Target, a contact-dependent growth inhibition system immunity protein from Streptomycetaceae: MTPVPPVNRGRSPEELERDAWPDPPADATRLVTTVHALRRRPIGTLTVEDLRRLLGQQVGVPFVLPLALEILRRNPMAEGDLYEGDLLAAVLALPPEVWHASPHLAREARAVLAALPAPPPGRPPAVGAVGQRGLSSSRGPR

Starting nanobody, numbered sequentially from its first residue, as the target is: QVQLQESGGGLVQPGGSLRLSCAASGTTGRLNGMGWYRQAPGKERELVASINGGGDLNYAESVEGRFTISRDNVKNTLYLQMNSLKPEDTAMYYCRDLYRNSWGQGTQVTVSS

A model of the two together, with the target as the first chain:
């Protein structure tokens, strides 16, 4: 499988966004400090846990989400540091405007969901509302 | 460089309500982590409420149940709804972008009869 990446994986989210943040303040939480550090690493070096953290904070999403979906296509239950499937959970928690802005990524996410042997527990995800059988596929994006 | 501008402060009687707004400009990115801070005369600046990129909320004990933080990512605006205001809530209120470490200039809230 040879994907055609949309971006140079030698570049960091900070470089790709063209948005340099000042260094974290002295009172930064561990979460803030971690996100700063991850934004400065080449996206090709980010682990499953790194991707989970950035997506959970909705940082670098246009550049990080394609990488996460590439991993999930091969292993939908990819696990960061929390539990089996925690990367998928972070992806599915992304809000509707993310999916509206990237219809091809929404199709990829729905394909991952369709390949699961059973639907994930809990509320239906925003991306699933558009294309999932058994979740309302007629409830399109706004 | 993100620029933050607060508004909505003023003089209000105890028990009253105010809604603070913080408009963000100068960035193309999302408001990933935002907070409201306040500083009363002679006191240190303190966190009042925050919302992270995932939507998790945090409130100071002194305001929980009375204040509500919210965010509109379409308008790039942060809000603080302040109900049941007490004289102890009198302070300069500041909006902060927690990731970009940018502060607004503040808006005064005065609770007095």
């Amino acid at each position: 499988m040879t994907p055609v990446p949309p971006v140079n994986r030698g570049r960091s989210p900070e470089e790709l966004e063209r948005d340099a943040w000042p260094d974290p303040p002295a009172d930064a939480t561990r979460l803030v400090t971690t996100v700063h550090a991850l934004r400065r690493r080449p996206i090709g070096t980010l682990t499953v846990e790194d991707l989970r953290r950035l997506l959970g904070q909705q940082v670098g999403v246009p550049f990080v989400l394609p990488l996460a979906l590439e991993i999930l296509r091969r292993n939908p239950m990819a696990e960061g540091d929390l539990y089996e499937g925690d990367l998928l959970a972070a992806v599915l928690a992304l809000p509707p405007e993310v999916w509206h802005a990237s219809p091809h990524l929404a199709r990829e996410a729905r394909a991952v969901l369709a390949a699961l042997p059973a639907p994930p527990p809990g509320r239906p995800p925003a991306v699933g509302a558009v294309g999932q059988r058994g979740l309302s596929s007629s409830r399109g994006p706004r | 460089q993100v620029q933050l501008q607060e508004s909505g402060g003023g003089l209000v009687q105890p028990g009253g309500s105010l809604r603070l707004s913080c408009a963000a400009s100068g960035t193309t990115g999302r408001l990933n982590g935002m907070g409201w801070y306040r500083q009363a005369p002679g006191k240190e600046r303190e966190l009042v409420a925050s919302i992270n990129g995932g939507g998790d909320l945090n409130y100071a004990e002194s305001v929980e149940g009375r204040f509500t933080i919210s965010r509109d990512n379409v308008k790039n605006t942060l809000y603080l709804q302040m109900n049941s205001l007490k004289p102890e809530d009198t302070a300069m209120y500041y909006c902060r972008d927690l990731y970009r470490n940018s502060w607004g200039q503040g808006t005064q809230v005065t609770v007095s009869s």

The structures and outcomes alike are computed rather than measured: each effect comes from comparing how a structure prediction model rates the interface with and without the replacement.

### Asparagine 52 to aspartate

This mutant changes Asn52, in the nanobody's second CDR loop, to aspartate. In the starting design Asn52 packs against the target's Gln57 and makes no hydrogen bond there.

The replacement is likely, relative to the best design so far, to be beneficial for binding the target. In the model, Asp52 still packs on Gln57 and now also hydrogen-bonds to it. That added polar contact is a plausible reason for the gain, since a carboxylate pairs well with an amide side chain. Aspartate 52 is carried forward.

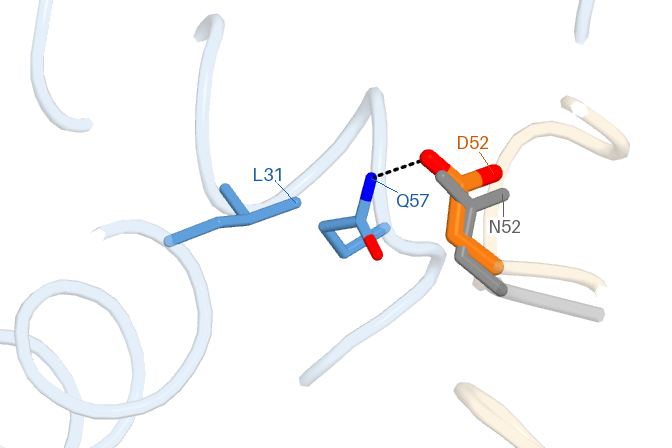
Close-up of asparagine 52 to aspartate, with the old side chain in gray, the new one in orange, and the target's Leu31 and Gln57 in blue. Throughout, dashed lines are the polar contacts of just the one model drawn; the description keeps to bonds found in a majority of the models.

### Tyrosine 99 to leucine

Tyr99 sits in the third CDR loop. Its side chain packs on the target's Trp21, Val32 and Val35 and hydrogen-bonds to Gln57, while its backbone hydrogen-bonds to His36. Here it becomes leucine.

The tyrosine 99 to leucine change seems to hurt predicted binding badly. The model settles on no reliable arrangement for this mutant, so its new contacts cannot be read. Leucine is hydrophobic but has no aromatic ring, and losing the ring is a likely part of the cost. Tyrosine 99 stays.

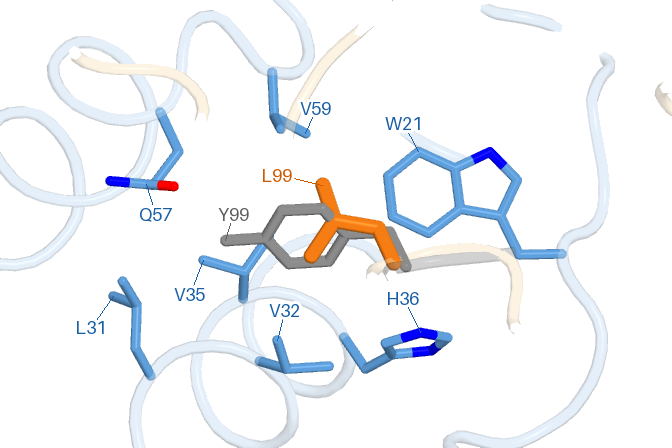
Close-up of tyrosine 99 to leucine, the mutant laid onto the earlier design's pose, with the target's Trp21, Leu31, Val32, Val35, His36, Gln57 and Val59 drawn.

### Asparagine 101 to methionine

Asn101, also in the third CDR loop, packs on the target's Pro25. The replacement puts the longer, less polar methionine in its place.

If asparagine 101 to methionine is introduced, the predicted verdict for binding is a plain impairment. Met101 still packs on Pro25, but the neighbouring Arg96 of the nanobody loses its salt bridge with the target's Asp27. Whether that loss accounts for the drop is not clear from the contacts. The best design so far is unchanged.

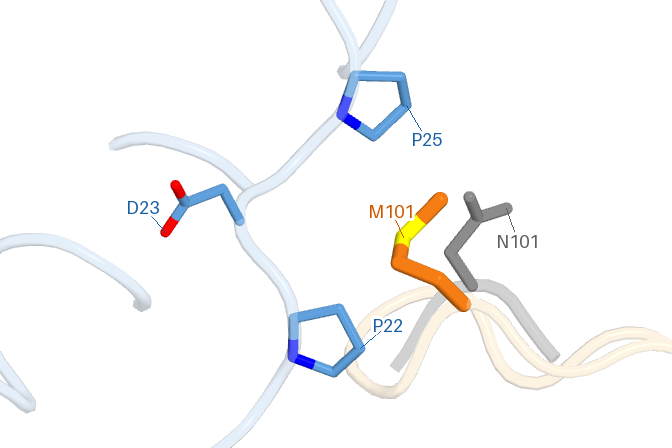
Close-up of asparagine 101 to methionine, with the target's Pro22, Asp23 and Pro25 drawn.

### Arginine 30 to phenylalanine

Arg30, in the first CDR loop, hydrogen-bonds to the target's Gln58, packs on Gln58 and Glu97, and forms a salt bridge with Glu97. Phenylalanine brings an aromatic ring but no charge.

Arginine 30 to phenylalanine, when placed in the best design so far, is predicted to leave binding to the target about where it was. Phe30 gives up the salt bridge and the hydrogen bond, keeps its packing on Gln58 and adds packing on Val98. The new hydrophobic contact may roughly offset the lost polar ones. The replacement is not carried forward.

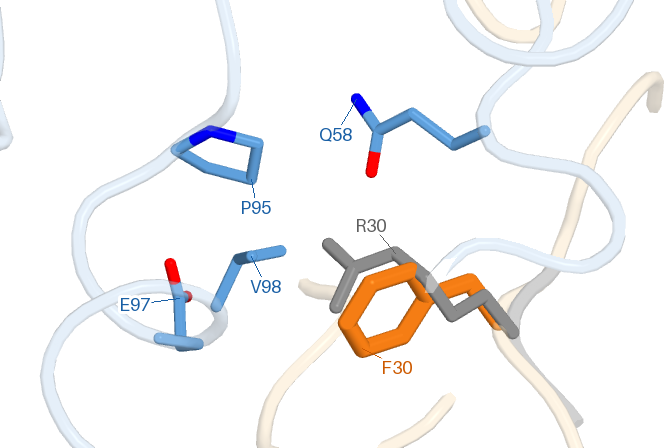
Close-up of arginine 30 to phenylalanine, with the target's Gln58, Pro95, Glu97 and Val98 drawn.

### Arginine 96 to asparagine with asparagine 101 to lysine

Two residues of the third CDR loop change together. Arg96, which forms a salt bridge with the target's Asp27, becomes asparagine, and Asn101, which packs on Pro25, becomes lysine.

Here is the takeaway for the pair: predicted binding deteriorates sharply. No dependable pose emerges, so neither new side chain can be assigned contacts. The pair removes one positive charge and places another nearby, but the model does not show which replacement does the damage. Both original residues are kept.

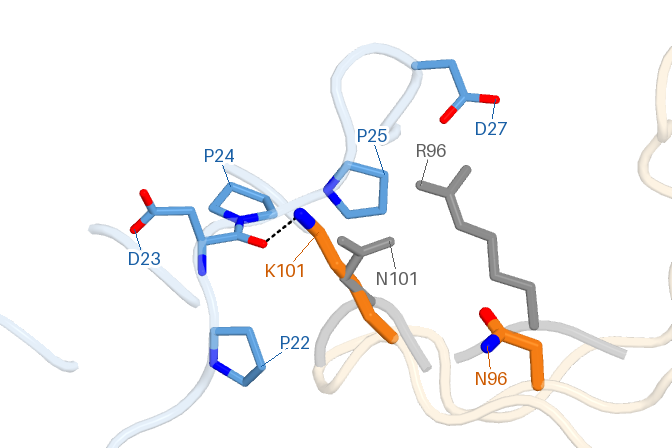
Close-up of asparagine 101 to lysine and arginine 96 to asparagine, with the target's Pro22, Asp23, Pro24, Pro25 and Asp27 drawn.

### Threonine 28 to serine with glycine 53 to arginine

Thr28, in the first CDR loop, only grazes the target's Asp19 and becomes serine. Gly53, in the second CDR loop, has no side chain; its backbone hydrogen-bonds to Gln57 and Gln58. It becomes arginine.

The pair is likely, relative to the best design so far, to be strongly detrimental to binding the target. Ser28 touches Asp19 as lightly as threonine did. Arg53 packs on Gln57 and Gln58 and hydrogen-bonds to Gln58, yet elsewhere Arg30 loses its salt bridge with Glu97 and Asn32 loses its hydrogen bonds to the backbone of Gln57 and Gln58. A bulky side chain at 53 may be displacing its neighbours, though the two replacements were not separated. Neither is kept.

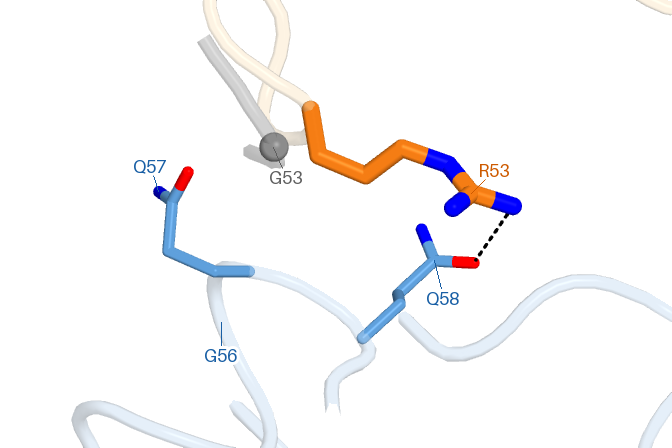
Close-up of glycine 53 to arginine, with the target's Gly56, Gln57 and Gln58 drawn.

### Glycine 53 to serine

Gly53 now changes alone, to the much smaller serine. As before, the glycine's backbone hydrogen-bonds to the target's Gln57 and Gln58.

The glycine 53 to serine change seems to hurt predicted binding severely. Ser53 packs on Gln57 and its side chain hydrogen-bonds to the backbone there. In exchange, Asp52 no longer packs on Gln57, and Gly54 loses its backbone-to-backbone hydrogen bond with the target's Gly56. This suggests that even a small side chain disturbs the close fit of this loop. Glycine 53 remains.

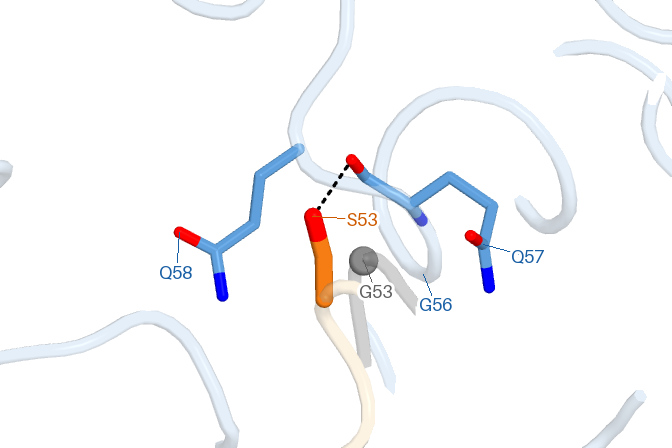
Close-up of glycine 53 to serine, with the target's Gly56, Gln57 and Gln58 drawn.

### Tyrosine 99 to glutamate

Tyr99 is the residue that packs on the target's Trp21, Val32 and Val35, with hydrogen bonds to Gln57 and, through its backbone, to His36. Glutamate replaces the ring with a negatively charged chain.

If tyrosine 99 to glutamate is introduced, the predicted verdict for binding is a large impairment. The model offers no trustworthy pose to inspect. A charged group is a poor match for the hydrophobic residues that the tyrosine ring covers, which probably contributes. Tyrosine 99 is retained.

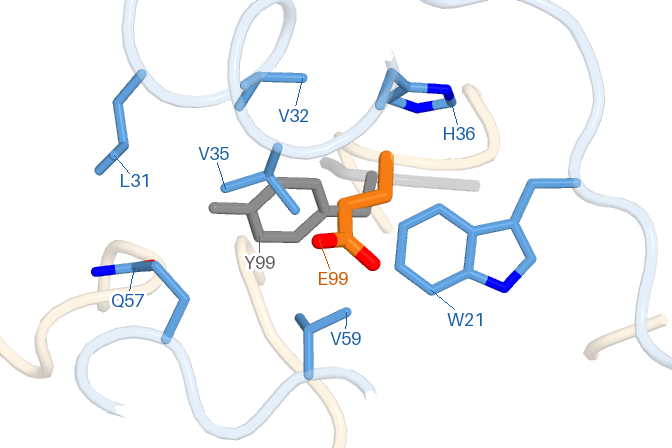
Close-up of tyrosine 99 to glutamate, the mutant laid onto the earlier design's pose, with the target's Trp21, Leu31, Val32, Val35, His36, Gln57 and Val59 drawn.

### Asparagine 32 to serine with arginine 100 to serine

Asn32, in the first CDR loop, hydrogen-bonds through its side chain to the backbone of the target's Gln57 and Gln58 and packs on Val59. Arg100, in the third, packs on Trp21. Both become serine.

The pair, when placed in the best design so far, is predicted to shift binding to the target very unfavorably. Ser32 makes only slight contact with Gln57, Gln58 and Val59, Ser100 merely grazes Pro22, and Arg30 loses its salt bridge with Glu97. Serine is probably too short to replace either side chain's contacts, but the cost cannot be divided between the two. Both are left out.

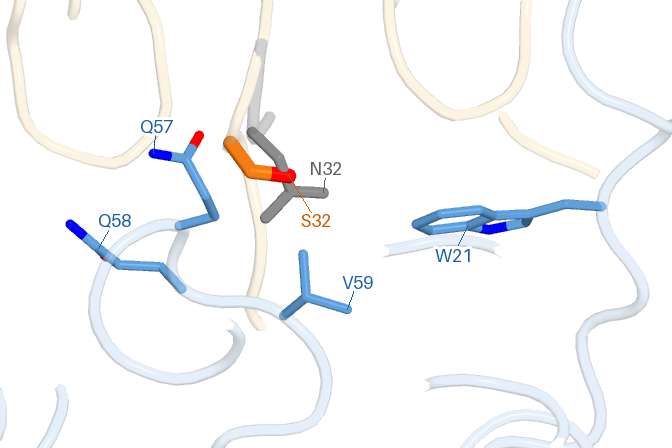
Close-up of asparagine 32 to serine, with the target's Trp21, Gln57, Gln58 and Val59 drawn.

### Glycine 53 to leucine with tyrosine 99 to phenylalanine

Gly53, whose backbone hydrogen-bonds to the target's Gln57 and Gln58, becomes leucine. Tyr99 becomes phenylalanine, which keeps the ring but lacks the hydroxyl; the tyrosine packs on Trp21, Val32 and Val35 and hydrogen-bonds to Gln57 and, through its backbone, His36.

Here is the takeaway for the pair: predicted binding deteriorates greatly. With no reliable pose, the contacts cannot say which replacement is responsible. The result does resemble those of the other side chains placed at position 53. The best design so far keeps Gly53 and Tyr99.

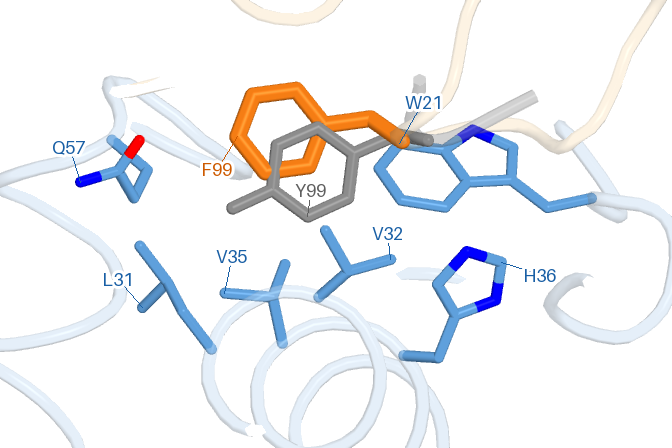
Close-up of tyrosine 99 to phenylalanine, with the target's Trp21, Leu31, Val32, Val35, His36 and Gln57 drawn.

### Threonine 28 to isoleucine with aspartate 52 to asparagine

Thr28, which barely reaches the target's Asp19, becomes isoleucine. Asp52, which packs on and hydrogen-bonds to Gln57, returns to the original asparagine.

The pair is likely, relative to the best design so far, to be strongly detrimental to binding the target. The model gives no firm pose. Asparagine 52 alone would simply restore the starting design, which is predicted to be worse but not far worse, so isoleucine 28 probably adds to the loss, alone or in combination. Neither replacement is adopted.

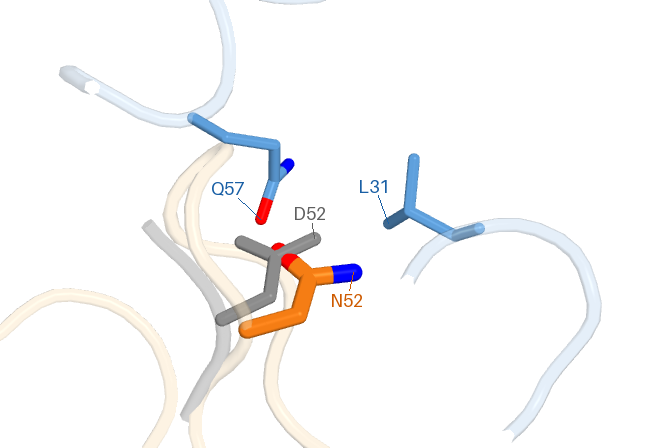
Close-up of aspartate 52 to asparagine, the mutant laid onto the earlier design's pose, with the target's Leu31 and Gln57 drawn.

### Tyrosine 99 to aspartate

Tyr99, still packed on the target's Trp21, Val32 and Val35 and hydrogen-bonded to Gln57 and His36, becomes aspartate, a short side chain with a negative charge.

The tyrosine 99 to aspartate change seems to hurt predicted binding badly. Again no settled pose is available. Aspartate has neither the ring nor the hydrophobic surface to cover this patch, a likely reason for the loss. The tyrosine stays in place.

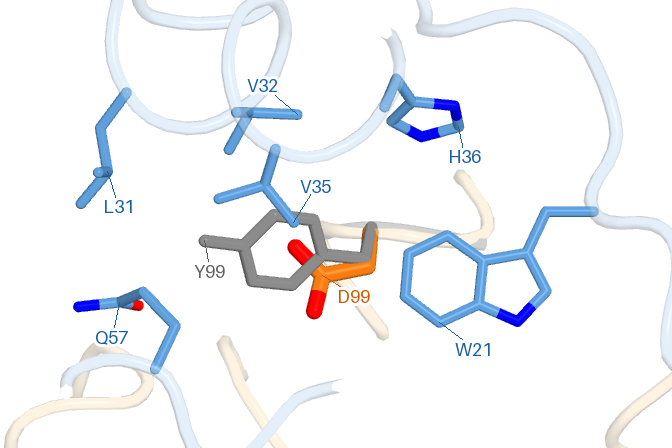
Close-up of tyrosine 99 to aspartate, the mutant laid onto the earlier design's pose, with the target's Trp21, Leu31, Val32, Val35, His36 and Gln57 drawn.

### Glycine 33 to phenylalanine with leucine 98 to phenylalanine

Gly33, in the first CDR loop, has no steady contact with the target. Leu98, in the third, only brushes Val32. Both become phenylalanine.

If the pair is introduced, the predicted verdict for binding is improvement. Phe33 packs on the target's Leu31 and Val32, while Phe98 touches Val32 as lightly as leucine did; Asn32 gives up its packing on Val59. The new hydrophobic contact at 33 is a reasonable explanation, but neither replacement was tested alone. Both are carried forward.

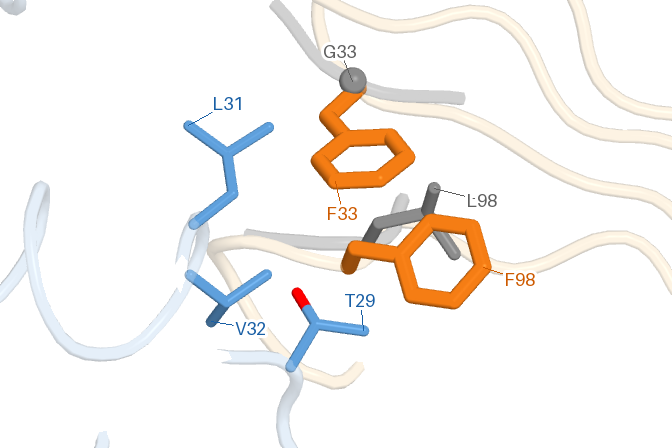
Close-up of glycine 33 to phenylalanine and leucine 98 to phenylalanine, with the target's Thr29, Leu31 and Val32 drawn.

### Arginine 30 to lysine with tyrosine 99 to arginine

Arg30, which in the best design so far only lightly touches the target's Gln58, becomes lysine. Tyr99, with its packing on Trp21, Val32 and Val35 and its hydrogen bonds to Gln57 and His36, becomes arginine.

The pair, when placed in the best design so far, is predicted to shift binding to the target very unfavorably. Lys30 forms a salt bridge with Glu97, and Phe33 gains packing on Val35 and Gln57. Arg99 keeps the packing on Trp21 and the backbone hydrogen bond to His36 but loses Val32 and Val35, and Asp52 loses its hydrogen bond to Gln57. A charged side chain probably suits the hydrophobic patch poorly, though the pair was not separated. Neither is kept.

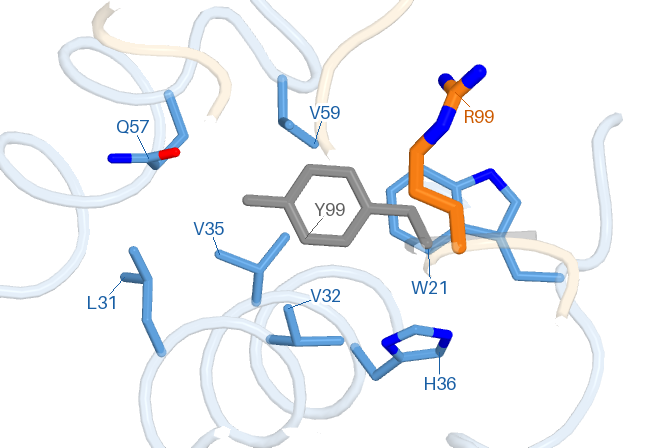
Close-up of tyrosine 99 to arginine, with the target's Trp21, Leu31, Val32, Val35, His36, Gln57 and Val59 drawn.

### Arginine 96 to isoleucine

In the best design so far, Arg96 has only faint contact with the target's Pro25 and Asp27. It becomes isoleucine, which is hydrophobic and uncharged.

Here is the takeaway for arginine 96 to isoleucine: predicted binding holds roughly steady. Ile96 has no lasting contact with the target. Elsewhere, the nanobody's Thr27 gains a hydrogen bond to Asp19, Arg30 packs on Gln58, and Tyr99 packs on Gln57. With little lost at 96 itself, a small effect is unsurprising. The arginine remains.

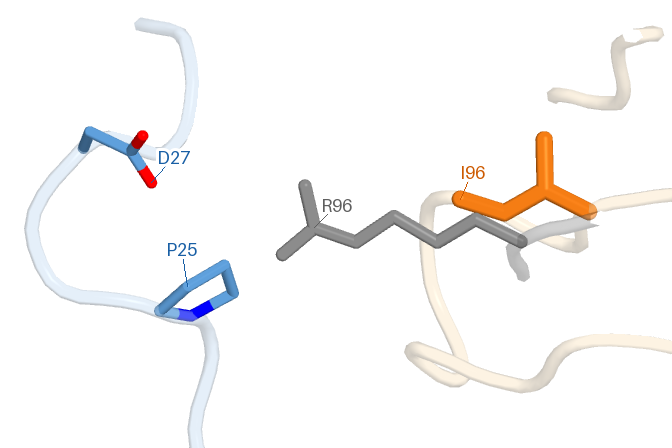
Close-up of arginine 96 to isoleucine, with the target's Pro25 and Asp27 drawn.

### Asparagine 32 to leucine with tyrosine 99 to phenylalanine

Asn32 hydrogen-bonds through its side chain to the backbone of the target's Gln57 and Gln58, and becomes leucine. Tyr99 packs on Trp21, Val32 and Val35, hydrogen-bonds to Gln57 and, through its backbone, to His36, and becomes phenylalanine.

The pair is likely, relative to the best design so far, to be beneficial for binding the target. Leu32 trades the hydrogen bonds for packing on Gln58 and Val59. Phe99 keeps the backbone hydrogen bond to His36 and packs on Trp21, Leu31, Val32, Val35, Gln57 and Val59. Broader hydrophobic packing may outweigh the lost polar contacts, but the credit belongs to the pair. Both replacements are carried forward.

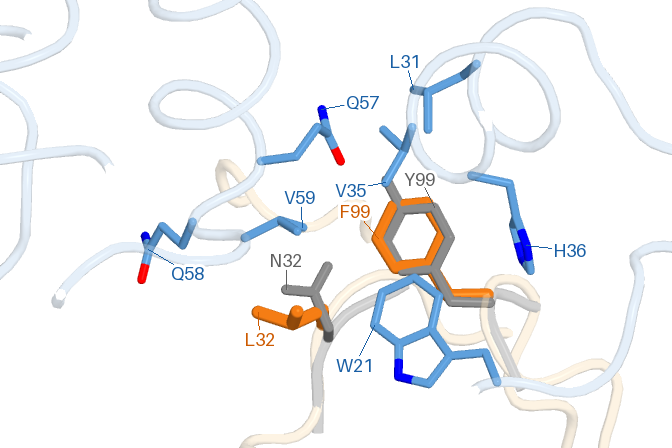
Close-up of tyrosine 99 to phenylalanine and asparagine 32 to leucine, with the target's Trp21, Leu31, Val35, His36, Gln57, Gln58 and Val59 drawn.

### The overall best design

The last mutant is the overall best. It carries aspartate 52, phenylalanine 33, phenylalanine 98, leucine 32 and phenylalanine 99, and is predicted to bind far better than the starting nanobody.

Final nanobody: QVQLQESGGGLVQPGGSLRLSCAASGTTGRLLFMGWYRQAPGKERELVASIDGGGDLNYAESVEGRFTISRDNVKNTLYLQMNSLKPEDTAMYYCRDFFRNSWGQGTQVTVSS

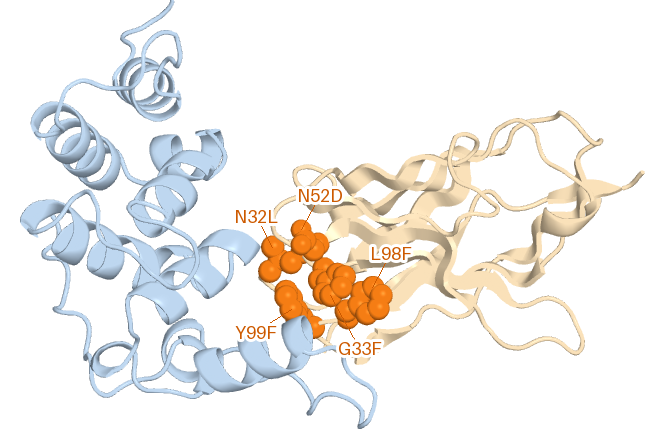
The whole final complex, with the target in pale blue, the nanobody in pale orange, and the side chains that differ from the start as orange spheres.

### What this target wants from a binder

The predictions favor an aromatic side chain at position 99, set against the target's Trp21, Leu31, Val32 and Val35. Leucine, glutamate and aspartate there are each predicted to be far worse, and arginine fared no better alongside a second change. Phenylalanine appears in both a failing and a successful pair, so the tyrosine hydroxyl seems dispensable, at least in the final setting.

Position 53 is best left as glycine, whose backbone bonds to Gln57 and Gln58. Serine alone is predicted to be very costly, and the pairs containing arginine or leucine point the same way. Beside it, aspartate at 52 is favored for its hydrogen bond to Gln57.

In the first CDR loop, the predictions favor hydrophobic side chains at 32 and 33, facing Val59 and the Leu31 and Val32 pair, though each was tried only with a partner. Serine at 32 came with a large predicted loss, shared with serine at 100. Arg100, which packs on Trp21 and pairs with Asp19 in the final design, is therefore sensibly kept.

Positions 30 and 96 look more tolerant: phenylalanine at 30 and isoleucine at 96 changed little. Asparagine at 101 is preferred to methionine, for reasons the contacts leave open. Above all, the predictions advise against putting charge into the hydrophobic patch under residue 99 or a side chain onto Gly53.